Interviewer: The target is 3-hydroxyacyl-ACP dehydratase from Hoylesella, with this sequence: MRLANDFYRIETYEECESGAVARLKLNSEHVIYRAHFPNQPITPGVCMIEMLTELMEKRIGKPLLLRQIKNCKFLNRLSPDDVSVVSLSISYQIARQETVSYIAKGTLSDDEKVFARFSIVYE

The starting minibinder is: EITVRSDLPDVGLTVIGTATQIAPNIYRLSFEATDKDGNIRRKSVILELDEDESEDEKLFIILFLMDGYKYLFLN

Co-folded model of the target and the binder:
Amino acid sequence: MRLANDFYRIETYEECESGAVARLKLNSEHVIYRAHFPNQPITPGVCMIEMLTELMEKRIGKPLLLRQIKNCKFLNRLSPDDVSVVSLSISYQIARQETVSYIAKGTLSDDEKVFARFSIVYE
Amino acid sequence: EITVRSDLPDVGLTVIGTATQIAPNIYRLSFEATDKDGNIRRKSVILELDEDESEDEKLFIILFLMDGYKYLFLN
């Protein structure tokens, strides 16, 4: 199931050459935050990856299959109690071999800190 | 091999995750989710960890991802 318009919504979206930057509004009332964790909502790392995937699908214009997480770093906890709008910046390279692959890098941050960085291979 | 079981009882979801090391610093994360109606869904992903990360950080990343995957099975 998609997280867009449920777990978060896109407030702004801008494309650039082989990339995009979006500002995302987190839904602090979401059932995920009640479960993770009661009285201490923390954005799950998998939800950050899914937001990255959904932004990549928007940028590319088609569904993508997540093949591999080549790197992920969780640098600071992201709580909707502290930060309600985050920036997700993506860039990618296209690899054309037997199939077309997208080697994506993503950074989730706000004006003060970086919450996570990812390097992910999509097809 | 690491196995994690986790539940979202409010929605009747049970997820079993398994992390299997398939090469140095490379894991296959496999998940099987059973909903309240008995429907089963499966996902897997390859996770490559930075060799320069401490063993504690590698384990944290694996466990944080494995516990969180249940949320991707929500409808």

Designer: All structures and binding outcomes discussed here are computed predictions, not measurements.

Interviewer: Is it true that I61A with D67N in the binder would leave binding unaffected?

Designer: No, predicted binding drops. Both sit in the binder's helix. Ala61 still meets target Phe74, as isoleucine does, while Asn67 loses a faint contact with target His36. Binder Tyr71 gains a hydrogen bond to that histidine, but binder Glu53 loses its salt bridge to target Lys73. Alanine may bury too little surface, though either substitution could be responsible. The starting design remains the incumbent.

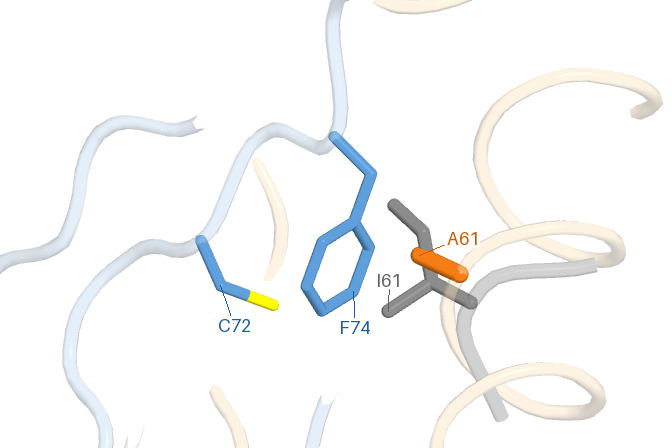
I61A is shown with the old side chain in gray, the new one in orange, and target Cys72 and Phe74 in blue. These views use one predicted model apiece and draw its polar contacts as dashes; the text goes by what most predictions agree on, which may be fewer bonds.

Interviewer: What happens to binding in the mutant with E53D and Y69E?

Designer: It is predicted to rise, making this the incumbent. In the binder's loop, Asp53 keeps the salt bridge to target Lys73. In its helix, Glu69 only grazes target Val46, where tyrosine rests against it. Binder Asp50 and Leu65 gain packing against target Lys73 and Gly45, respectively. The binder may sit more snugly, but this mutant cannot apportion the credit.

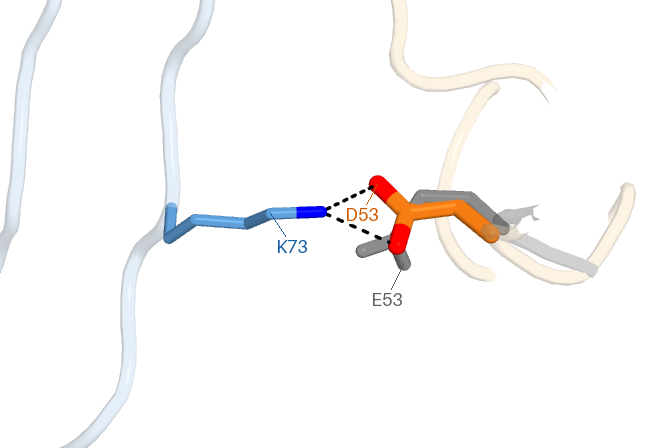
E53D is shown with target Lys73.

Interviewer: Describe the predicted binding consequence of E69V.

Designer: Decline. Valine, like glutamate, only brushes target Val46, so the contacts don't explain it. One possibility is that valine, branched close to the backbone, suits the binder's helix less well. Glu69 stays.

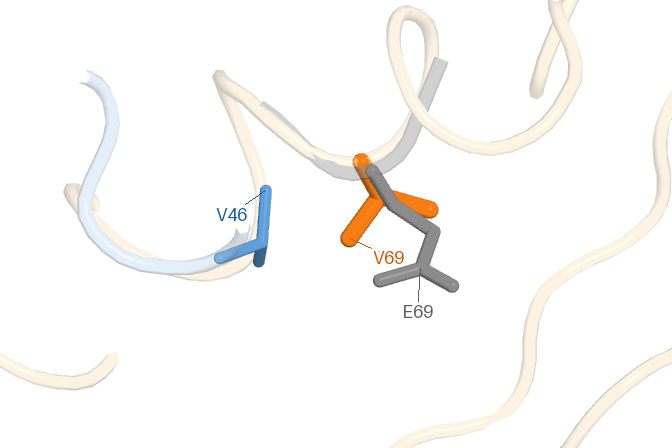
E69V is shown with target Val46.

Interviewer: Is I61R predicted to strengthen or weaken binding?

Designer: To weaken it greatly. Binder Ile61 lies against target Cys72 and Phe74. Arginine keeps touching the cysteine and hydrogen bonds to its backbone, but leaves the phenylalanine and brings positive charge near target Lys73. Binder Asp50, Phe60 and Leu65 also lose packing. Repulsion and lost nonpolar contact probably outweigh the new bond, and the incumbent stands.

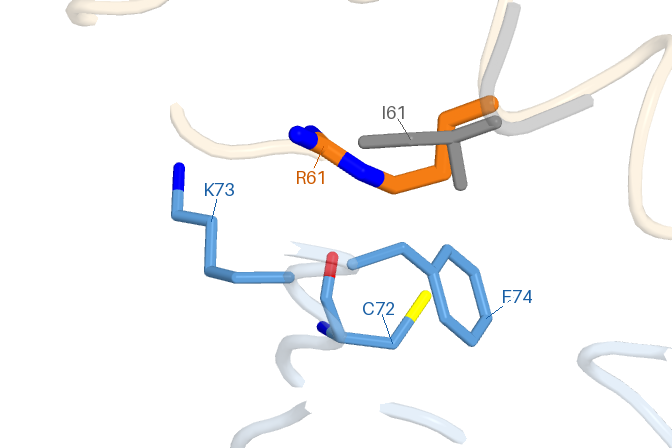
I61R is shown with target Cys72, Lys73 and Phe74.

Interviewer: Would T3I leave binding unaffected?

Designer: No, computed binding rises, and this mutant becomes the incumbent. Position 3, in the binder's first strand, makes no lasting target contact with either side chain, so the interface offers no explanation. Isoleucine suits strands and might steady the binder's own fold.

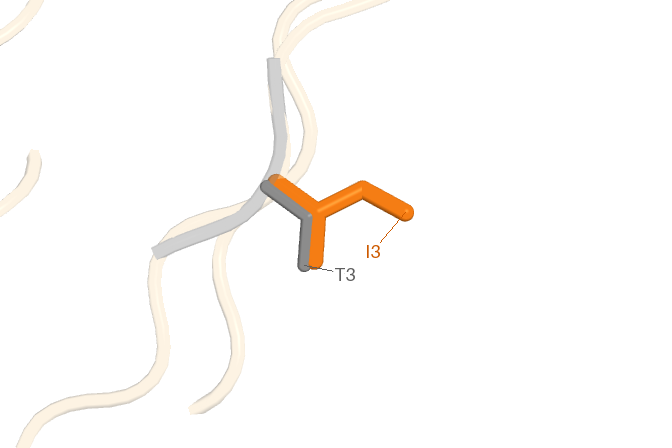
T3I is shown, with no target residue near enough to draw.

Interviewer: What happens to binding with L47V?

Designer: It is expected to go down. Position 47 lies in the binder's fourth strand, which pairs with a target strand. Both side chains touch target Ile69, but binder Leu65 loses contact with target Gly45. The shorter valine may support the neighboring packing less well. Leu47 is retained.

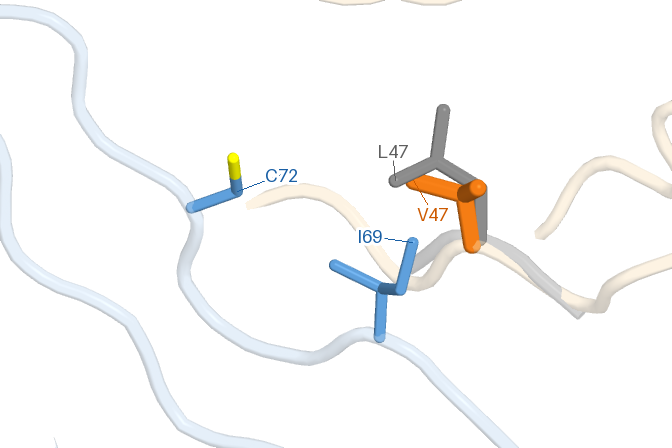
L47V is shown with target Ile69 and Cys72.

Interviewer: What is the predicted effect of E48Q?

Designer: None, essentially. On that same binder strand, glutamine preserves glutamate's hydrogen bond to target Gln68, its backbone pairing with target Ile69 and its contact with target Lys70. The negative charge therefore seems dispensable here. The incumbent keeps Glu48.

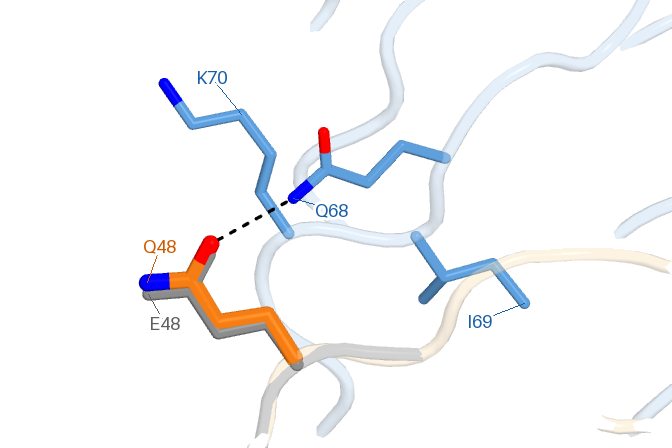
E48Q is shown with target Gln68, Ile69 and Lys70.

Interviewer: Is G68W expected to strengthen or weaken binding?

Designer: It is predicted to weaken it sharply. Gly68 in the binder's helix scarcely reaches target Val46. Tryptophan makes fuller contact there, but binder Asp50, Ile61 and Leu65 lose packing against target Lys73, Phe74 and Gly45, respectively. The large ring probably wedges the surfaces apart where glycine allows a close approach. Glycine stays.

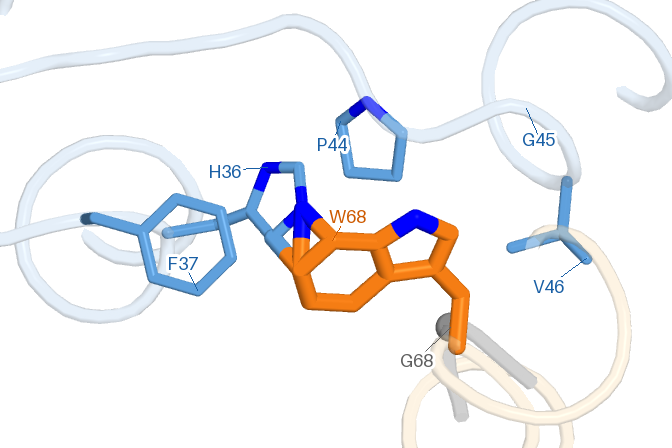
G68W is shown with target His36, Phe37, Pro44, Gly45 and Val46.

Interviewer: Is it true that L72F would make no difference to binding?

Designer: No, modelled binding falls steeply. Leu72 in the binder's helix touches both Val46 and Glu50 of the target, whereas phenylalanine keeps only the glutamate contact. A flat, rigid ring apparently cannot fit where the branched leucine does, although both are hydrophobic. The incumbent is unchanged.

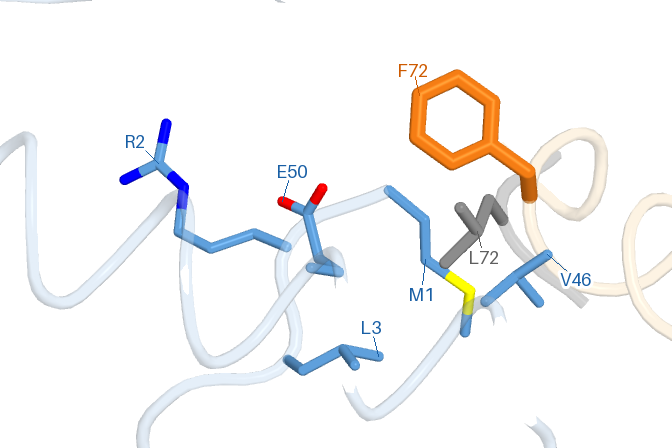
L72F is shown with target Met1, Arg2, Leu3, Val46 and Glu50.

Interviewer: What happens when D50Q and Y71E come together?

Designer: Predicted binding goes far down, so neither is kept. In the binder's loop, Gln50 gives up the salt bridge and packing with target Lys73 and touches target Asn71 instead. In the helix, Glu71 retains tyrosine's contacts with target Ile32, His36 and Pro44 but loses Ala35. Binder Asp67 gains a hydrogen bond to target His36, and binder Glu69 settles against target Val46. The cost could come from the broken ion pair, from placing charge on a largely nonpolar patch, or both.

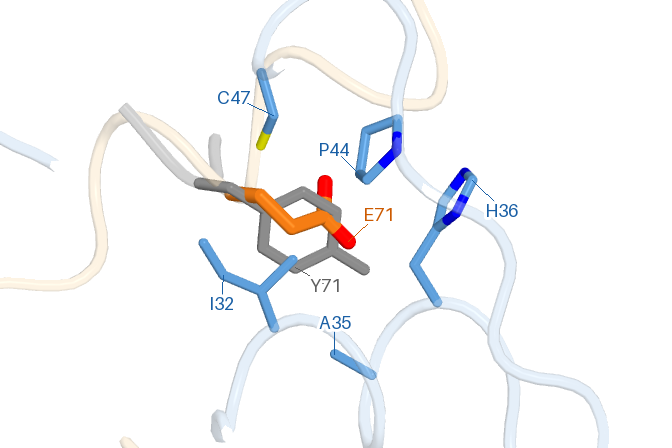
Y71E is shown with target Ile32, Ala35, His36, Pro44 and Cys47.

Interviewer: Give me a verdict on the predicted consequence of L65F.

Designer: Decline, and a large one. Leu65 in the binder's helix nestles against target Gly45, Val46 and Phe74. Phenylalanine keeps the valine but trades the others for target Ile49, Ile69 and Cys72, while binder Phe60 also comes off target Phe74. The extra bulk seems to disturb how the helix sits. Leu65 stays.

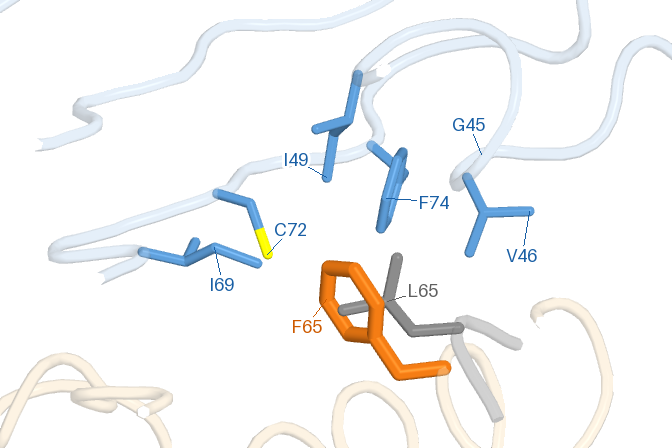
L65F is shown with target Gly45, Val46, Ile49, Ile69, Cys72 and Phe74.

Interviewer: Is F64E predicted to strengthen or weaken binding?

Designer: To strengthen it, giving a new incumbent. Phe64 in the binder's helix touches target Pro44, Gly45 and Phe74. Glutamate loses the proline, keeps the other two and adds a hydrogen bond to the glycine's backbone, although binder Leu65 loses contact with that glycine. Target Gly45 begins a helix, where exposed backbone NH groups often welcome a carboxylate. That plausibly more than repays the loss of the ring.

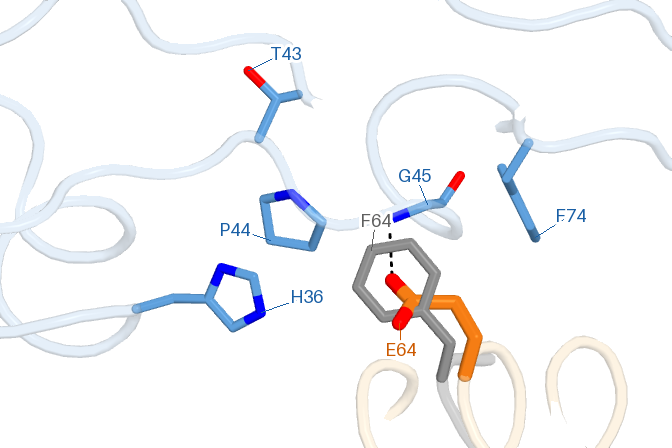
F64E is shown with target His36, Thr43, Pro44, Gly45 and Phe74.

Interviewer: Would D53E leave binding unaffected?

Designer: Yes, predicted binding is essentially unaffected. Restoring glutamate to this binder loop keeps the salt bridge with target Lys73 and adds some packing against it. Either acid seems adequate, which suggests that Y69E mattered more in the earlier pair, though the background has since changed. Asp53 remains.

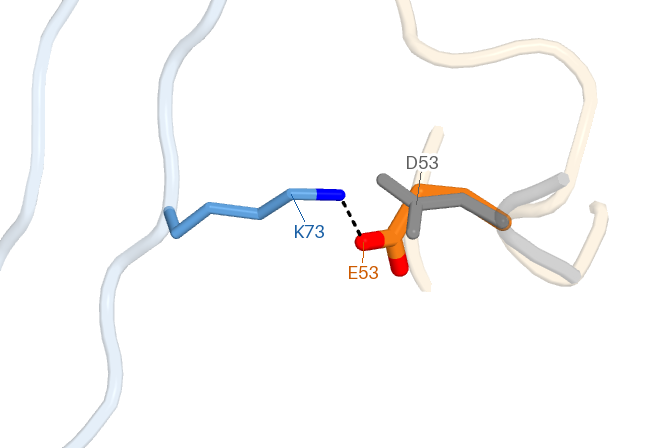
D53E is shown with target Lys73.

Interviewer: What happens to binding with I46Y plus D50Y?

Designer: It is predicted to fall greatly, and the incumbent holds. Binder Ile46 pairs its strand backbone with target Arg67 and Ile69 and leans on target Gln68, while binder Asp50 forms a salt bridge with target Lys73. The mutant cannot be placed reliably on the target, so its contacts are unknown. Tyrosine cannot replace that ion pair, but neither substitution can be singled out.

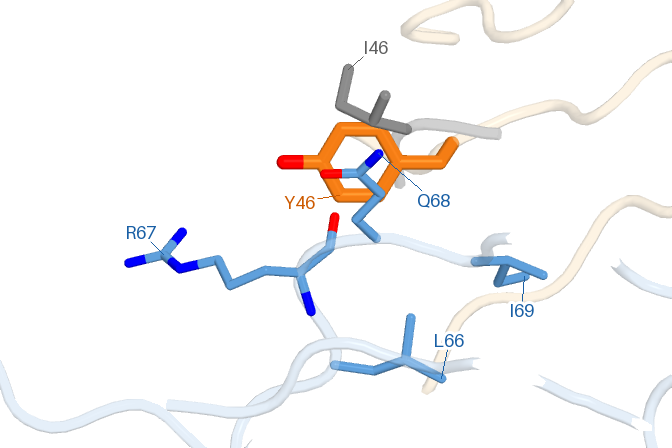
I46Y is shown overlaid on the earlier design's pose, with target Leu66, Arg67, Gln68 and Ile69.

Interviewer: Sum up the predicted effect of I46L with L65Q.

Designer: Decline, a steep one. Binder Leu46 preserves isoleucine's strand contacts. Binder Gln65, however, only skims the surface where leucine presses on target Val46 and Phe74, and binder Phe60, Ile61 and Glu64 each lose packing. A polar amide in this nonpolar spot is the likelier cause, although it isn't tested alone. Neither substitution carries forward.

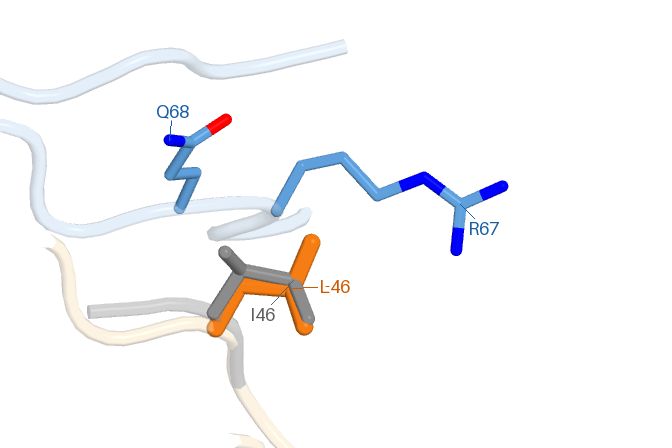
I46L is shown with target Arg67 and Gln68.

Interviewer: Does Q21E strengthen or weaken predicted binding?

Designer: Neither; predicted binding stays about the same. Position 21, in the binder's second strand, has no persistent target contact as glutamine or glutamate, so the added charge probably has little to act on. The incumbent keeps Gln21.

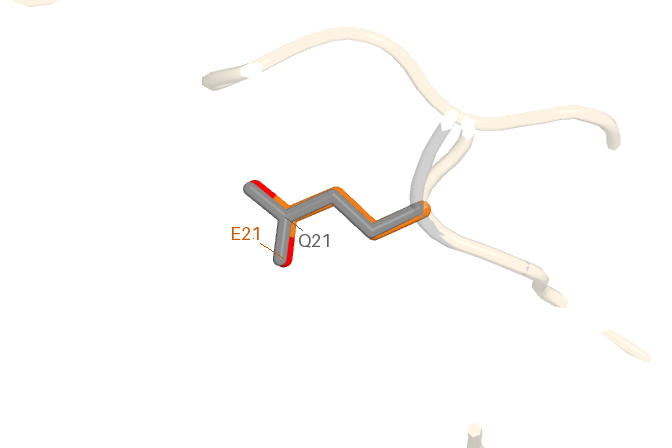
Q21E is shown, with no target residue close enough to include.

Interviewer: Is it true that Y71L would leave binding unaffected?

Designer: Yes, computed binding is much the same. Leucine in this binder helix position keeps target His36 and Pro44 but loses target Ile32 and Ala35. Meanwhile, binder Leu72 gains target Cys47, and binder Leu65 loses target Phe74. A smaller hydrophobic side chain apparently serves about as well as the ring. Tyr71 stays.

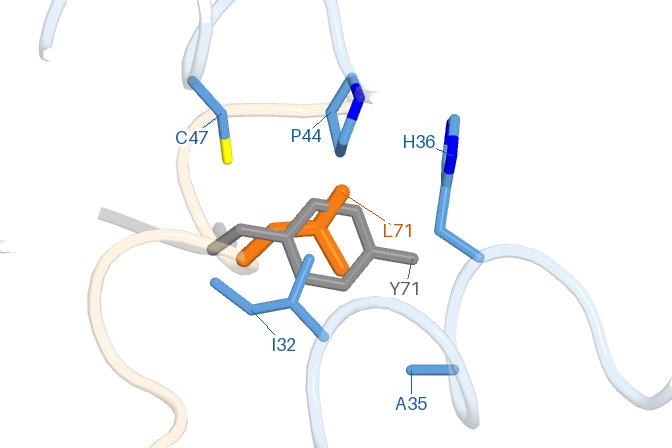
Y71L is shown with target Ile32, Ala35, His36, Pro44 and Cys47.

Interviewer: What happens to binding in the mutant with L65F and E69D?

Designer: It is expected to drop sharply, so the incumbent stands. In the binder's helix, Phe65 keeps target Phe74 and reaches target Ile49, Ile69 and Cys72, but leaves target Val46. Binder Asp69 loses glutamate's faint touch on that valine, and binder Leu72 comes off target Glu50. Since L65F alone also fares badly, it probably accounts for much of this.

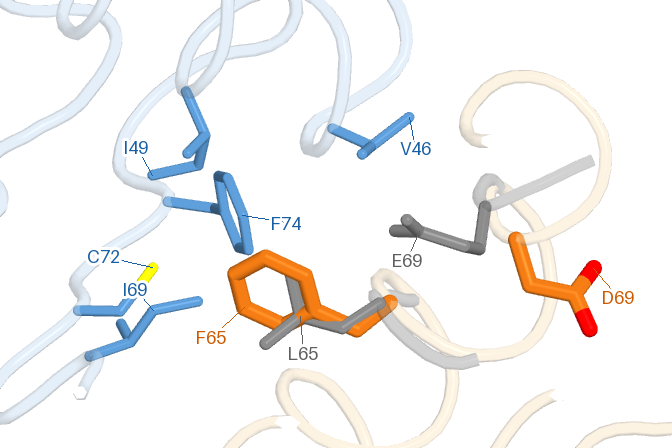
L65F and E69D are shown with target Val46, Ile49, Ile69, Cys72 and Phe74.

Interviewer: Which design comes out best overall?

Designer: The one carrying T3I, E53D, F64E and Y69E. Its predicted binding is far better than the starting design's, and its interface is modelled with confidence. Its sequence is: EIIVRSDLPDVGLTVIGTATQIAPNIYRLSFEATDKDGNIRRKSVILELDEDDSEDEKLFIILELMDGEKYLFLN

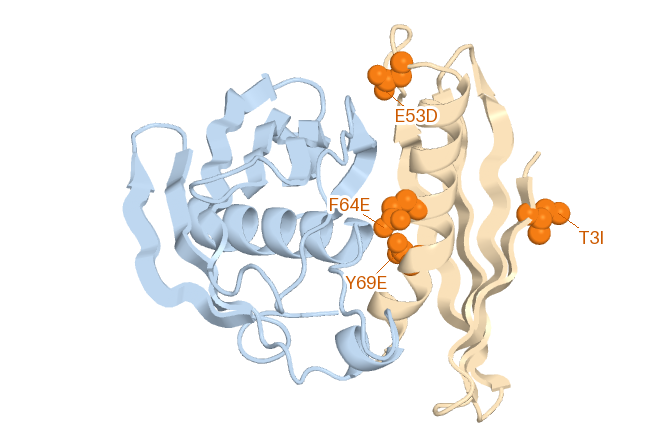
The whole final complex is shown with the target in pale blue, the binder in pale orange, and side chains that differ from the start as orange spheres.

Interviewer: What does this target want from a binder?

Designer: The predictions favor a paired strand, an acidic loop and a closely fitted helix. Binder residues 45 to 48 run along target residues 66 to 70, with backbone hydrogen bonds from binder Ile46 and Glu48. Leucine is preferred to valine at binder position 47, while 48 accepts glutamate or glutamine. Acids at binder positions 50 and 53 engage target Lys73. Either acid serves at 53, and both mutants lacking Asp50 fare badly, though each carries another substitution.

In the binder's helix, the predictions favor nonpolar Phe60, Ile61 and Leu65 around target Phe74, with Leu65 and Leu72 against target Val46. They favor glutamate at binder position 64, bonded to the backbone of target Gly45, and glutamate over valine at binder position 69. Tyrosine or leucine at binder position 71 covers target His36 and Pro44. Away from the interface, isoleucine is preferred to threonine at binder position 3.

In the binder, they argue against arginine at 61, tryptophan in place of Gly68, and phenylalanine at 65 or 72. Less certainly, they also disfavor alanine at 61, glutamine at 65 and glutamate at 71. A bigger side chain can gain contacts of its own here while its neighbors lose theirs, so the predictions favor fit over bulk.